The binding site on this DUF6809 family protein from Dysosmobacter sp. poses a problem of mixed chemistry. Its largely helical surface sets aromatic and aliphatic side chains among many acidic and polar ones, so a binder must cover nonpolar patches without stranding the charges between them. All structures and outcomes described here come from computation, and none from experiment.

The target sequence is: MNDAFLTQLFYLALDATKPPADPRIQAAQQELQELERKWTQTMGPRFVERYQAAEYRANSWQEEAAFLQGLRWGVHLMLSALPYGSSSDTSAP

The starting nanobody is: DVQLVESGGGLVQPGGSLRLSCAYSGSISYLDKVDWYRQAPGKERELVAGIRRRFWGLADSTNYADSVKGRFTISRDSAKNTVYLQMNSLKPEDTAVYYCNALLRTSYDIGDYWGQGTQVTVSS

Numbering runs sequentially along each chain rather than following an antibody scheme. Each variant makes one change to the incumbent, the best binder so far, and is compared with it.

## Variant 1: position 53

R to N at position 53, in CDR2, is predicted to be strongly deleterious. The arginine lies against target L14 and forms a salt bridge with target E63, whereas the variant cannot be placed reliably. Short, neutral asparagine probably lacks both the reach and the charge for this role.

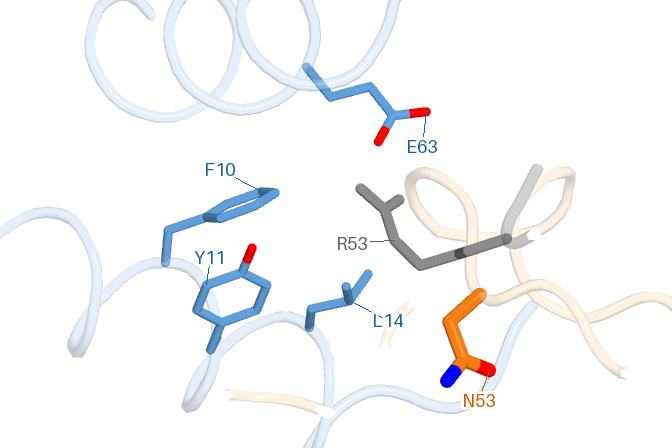
R to N at position 53 with target F10, Y11, L14 and E63; close-ups show the old side chain gray, the new one orange and the target blue. Here and below, any dashes link polar atoms that lie close in one sampled model; the text goes by what most predictions agree on, which may be fewer bonds.

## Variant 2: position 54

Changing R to Y at position 54, also in CDR2, is predicted to be damaging. Tyrosine keeps the contact with target L32 and adds Q29, but gives up the salt bridge to target E36. The extra packing apparently does not repay the lost charge pair.

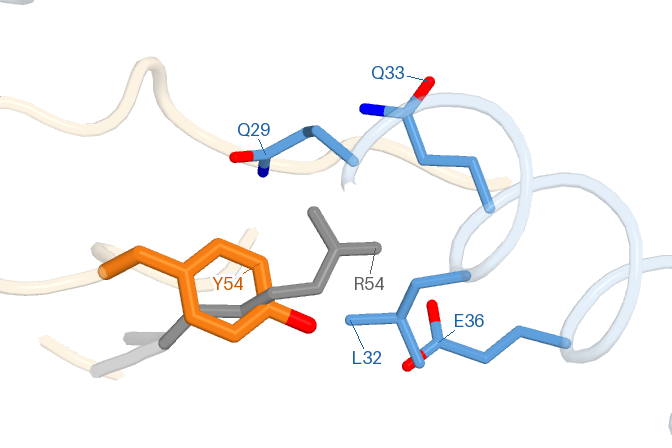
R to Y at position 54 with target Q29, L32, Q33 and E36.

## Variant 3: position 103

In CDR3, L to F at position 103 is predicted to be severely damaging. Leucine rests on target A53 and Y56; with phenylalanine, the binding geometry is uncertain. The rigid ring may be too large for this spot.

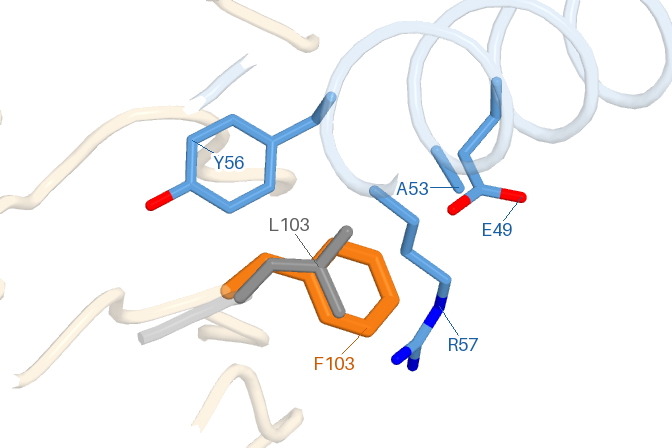
L to F at position 103, overlaid on the incumbent's pose, with target E49, A53, Y56 and R57.

## Variant 4: position 52

For R to E at position 52, in CDR2, the predicted effect is strongly deleterious. Arginine lies along target Q52 and Y56 and pairs with E55. The variant has no dependable pose, plausibly because it brings a carboxylate toward that glutamate.

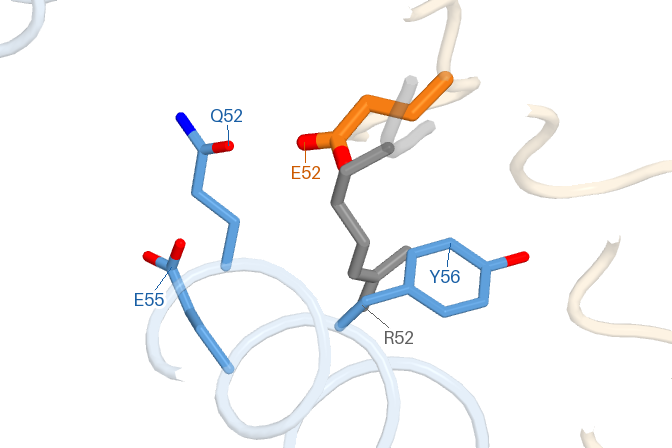
R to E at position 52 with target Q52, E55 and Y56.

## Variant 5: position 103

L to G at position 103 is predicted to be highly damaging. Glycine has no side chain to cover target A53 and Y56, and no convincing complex emerges. Together with the phenylalanine result, this suggests a need for nonpolar bulk of about leucine's size.

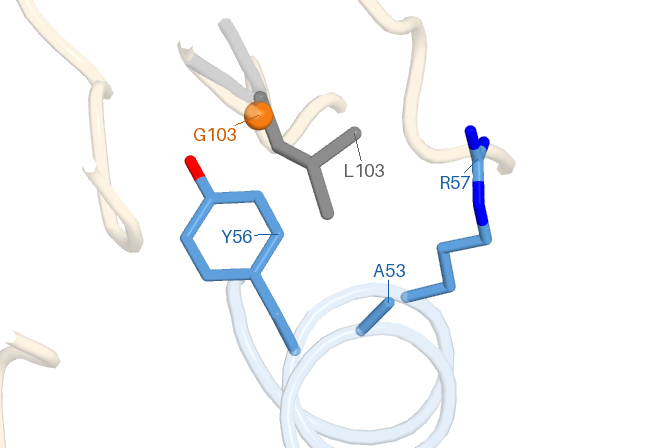
L to G at position 103, overlaid on the incumbent's pose, with target A53, Y56 and R57.

## Variant 6: position 105

The CDR3 change R to K at position 105 is predicted to be neutral. Lysine retains the salt bridge to target E64, though not arginine's contact with target W61 or its hydrogen bond to the target S60 backbone. The charge pair seems to be what counts, and the incumbent keeps arginine.

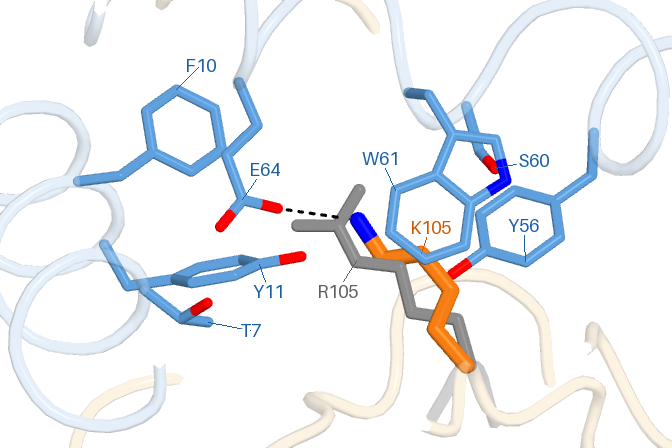
R to K at position 105 with target T7, F10, Y11, Y56, S60, W61 and E64.

## Variant 7: position 57

G to D at position 57, in CDR2, is predicted to be very deleterious. Glycine only grazes target T17 and P19, yet aspartate leaves the pose unresolved. The loop may need glycine's backbone freedom, and another acid may be unwelcome on this acidic surface.

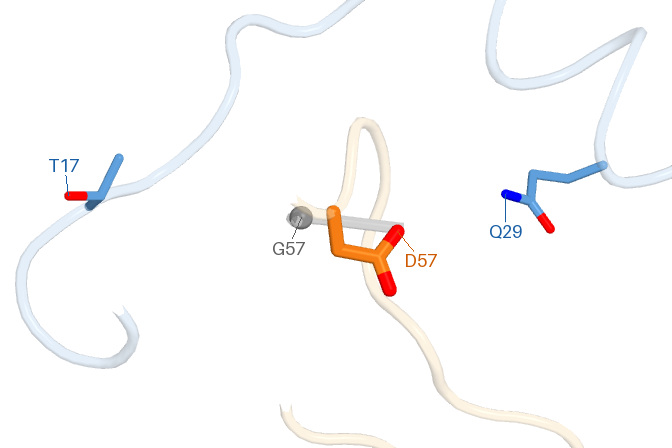
G to D at position 57 with target T17 and Q29.

## Variant 8: position 52

R to Y at position 52 is predicted to be beneficial. Tyrosine preserves the contacts with target Q52 and Y56, lies against E55 and replaces the salt bridge to it with a hydrogen bond. Binder R54 now pairs with target E55 as well as E36, while binder W56 leaves target F10. The ring appears to add packing while a neighbor takes over the charge pair. This variant becomes the incumbent.

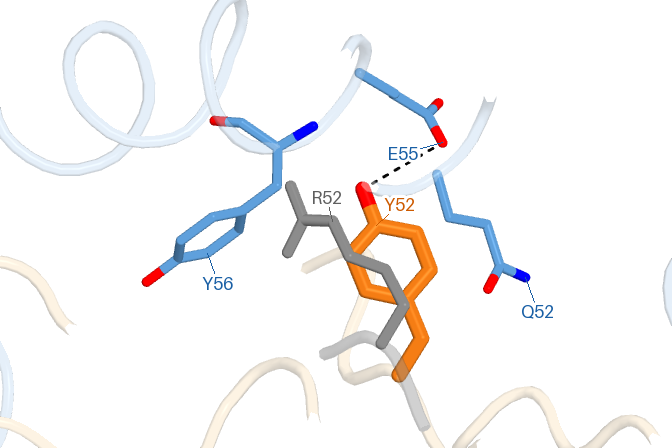
R to Y at position 52 with target Q52, E55 and Y56.

## Variant 9: position 106

In CDR3, T to V at position 106 is predicted to be tolerated, with no gain. Threonine only brushes target W61, and the similarly sized valine makes no persistent contact, so little seems to be at stake. Threonine stays.

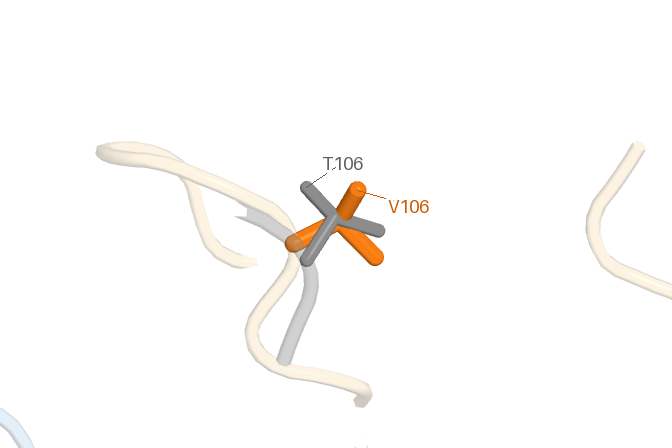
T to V at position 106, with no target residue near enough to draw.

## Variant 10: position 59

A to L at position 59, in CDR2, is predicted to be deleterious. Alanine skims target Q29 and Q33, and leucine settles against Q33. Nearby binder residues gain packing, but binder R53 loses its salt bridge to target E63, and binder W56 its hydrogen bond to the target T17 backbone. The added bulk may displace the loop.

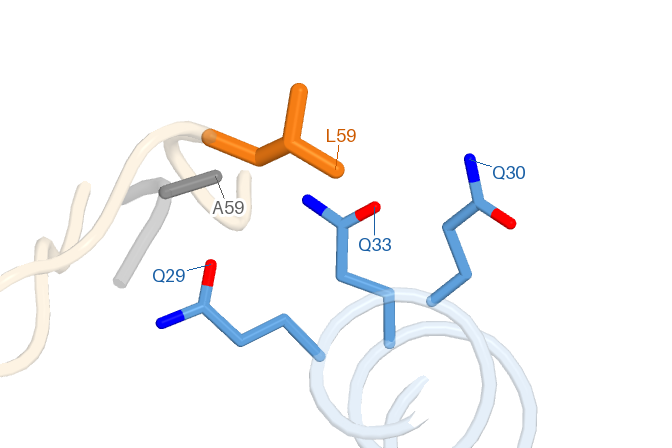
A to L at position 59 with target Q29, Q30 and Q33.

## Variant 11: position 58

The neighboring change, L to T at position 58, is predicted to be damaging. Both side chains meet target Q29, but binder Y52 no longer lies against target E55, and binder R53 again parts from target E63. The shorter, β-branched threonine may seat CDR2 differently.

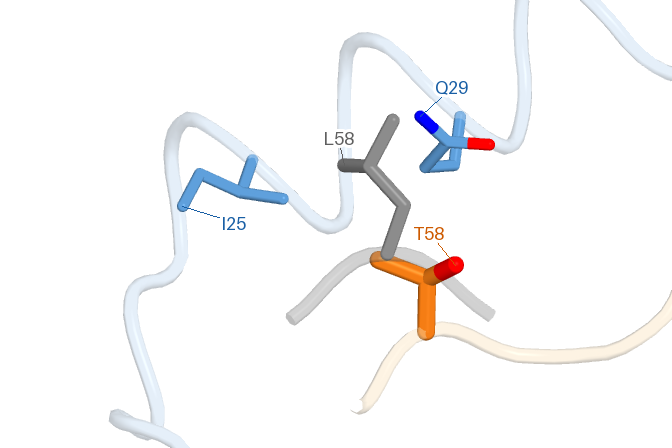
L to T at position 58 with target I25 and Q29.

## Variant 12: position 110

For I to T at position 110, in CDR3, the predicted effect is deleterious. Isoleucine covers target Y56, R57 and W61 and hydrogen-bonds to that arginine through its backbone. Threonine gains a hydrogen bond to target S60 but loses W61 and the backbone bond. Binder R105 also replaces R53 as the partner of target E63. This aromatic patch seems to prefer a nonpolar side chain.

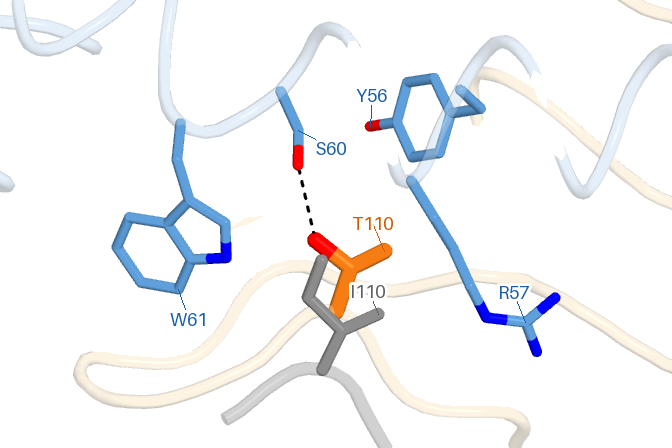
I to T at position 110 with target Y56, R57, S60 and W61.

## Variant 13: position 30

In CDR1, Y to H at position 30 is predicted to be advantageous. Tyrosine touches target Y11 and D15, while the smaller histidine keeps only Y11. Binder D32 also loses its hydrogen bond to target Y11, so the contacts do not explain the gain. Histidine joins Y52 in the new incumbent.

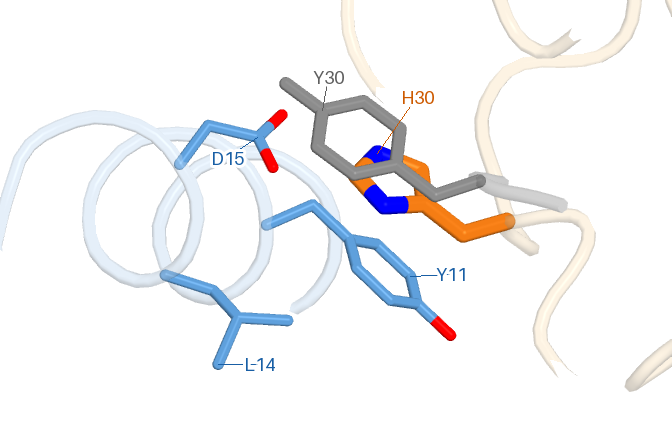
Y to H at position 30 with target Y11, L14 and D15.

## Variant 14: position 105

R to W at position 105 is predicted to be severely deleterious. In the incumbent, arginine hydrogen-bonds to target Y11, lies against S60 and W61, and pairs with E64. Tryptophan instead contacts target Y56, R57 and S60, abandoning the salt bridge, and binder I110 loses its backbone bond to target R57. Since lysine is tolerated here, the missing positive charge is a likely cause, perhaps compounded by bulk.

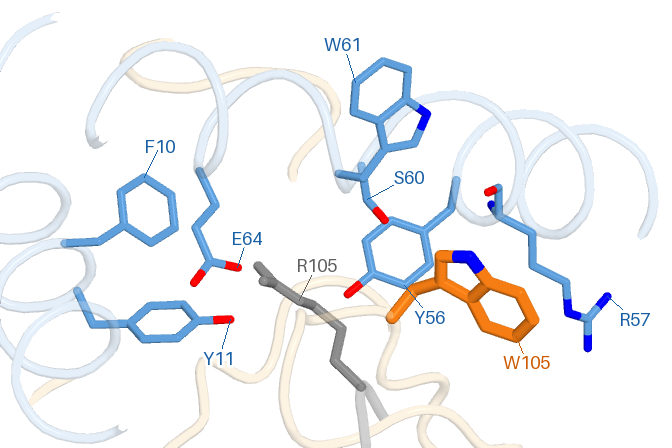
R to W at position 105 with target F10, Y11, Y56, R57, S60, W61 and E64.

## Variant 15: position 32

D to H at position 32, in CDR1, is predicted to be damaging. The incumbent's aspartate touches target Y56 and hydrogen-bonds to it; histidine keeps the contact without the bond. The link from binder R53 to target E63 also breaks, as does that from binder S61 to target Q52. The small acceptor may help hold the interface in register.

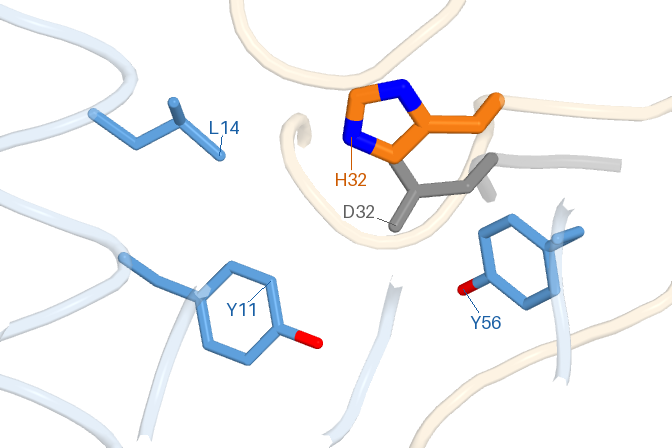
D to H at position 32 with target Y11, L14 and Y56.

## Variant 16: position 57

Changing G to R at position 57 is predicted to be deleterious. Glycine makes only glancing contact with target P19 and Q29. Arginine reaches target L14, but binder W56 loses that contact and its bond to the target T17 backbone, and binder R53 releases target E63. With both charges disfavored, the loop probably benefits from having no side chain here.

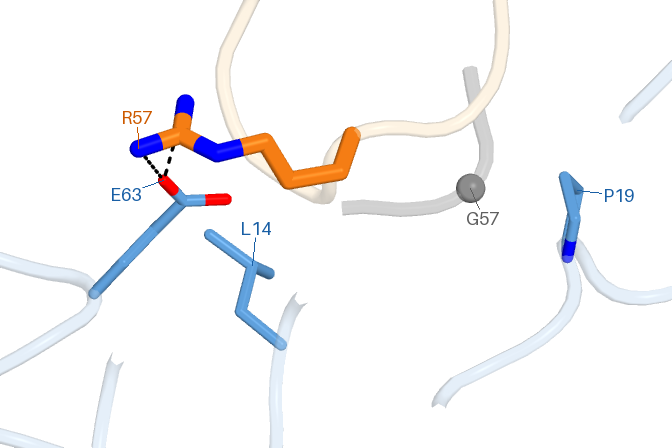
G to R at position 57 with target L14, P19 and E63.

## The resulting design

The best design carries R to Y at position 52 and Y to H at position 30. It is predicted to be far better than the starting nanobody, although the modelled interface is only moderately confident.

Its sequence is: DVQLVESGGGLVQPGGSLRLSCAYSGSISHLDKVDWYRQAPGKERELVAGIYRRFWGLADSTNYADSVKGRFTISRDSAKNTVYLQMNSLKPEDTAVYYCNALLRTSYDIGDYWGQGTQVTVSS

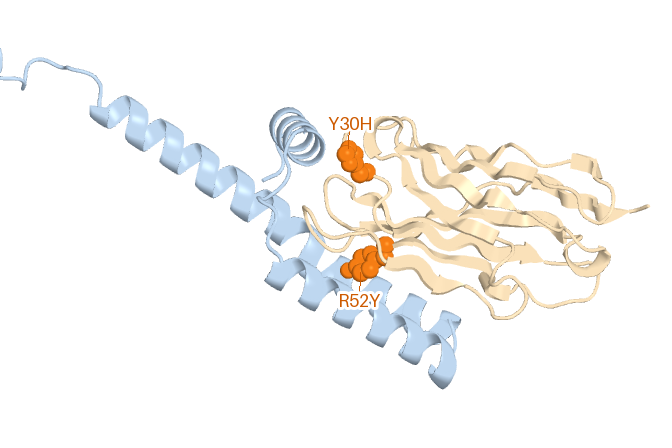
The final complex, with the target pale blue, the binder pale orange and the changed side chains as orange spheres.

## What the predictions favor

The predictions favor long cationic side chains facing the target's glutamates: binder R53 for E63, R54 for E36 and E55, and R or K at position 105 for E64. The pairing of binder R53 with target E63 looks especially sensitive, since it breaks in several disfavored variants changed elsewhere.

Around target Y56, they favor well-fitted packing from binder Y52, L103 and I110, with a hydrogen bond from binder D32. Histidine is preferred to tyrosine at position 30, against target Y11. In CDR2, L58 and the small G57 and A59 appear to keep the loop seated. Binder W56, over target L14 and T17 to P19, and binder K33, paired with target E49, also form part of the modelled interface but are not varied.

The changes predicted to be worth avoiding are acids at positions 52 and 57, a much larger or smaller side chain at 103, threonine at 58 or 110, added bulk at 57 or 59, and loss of the positive charge at 53, 54 or 105.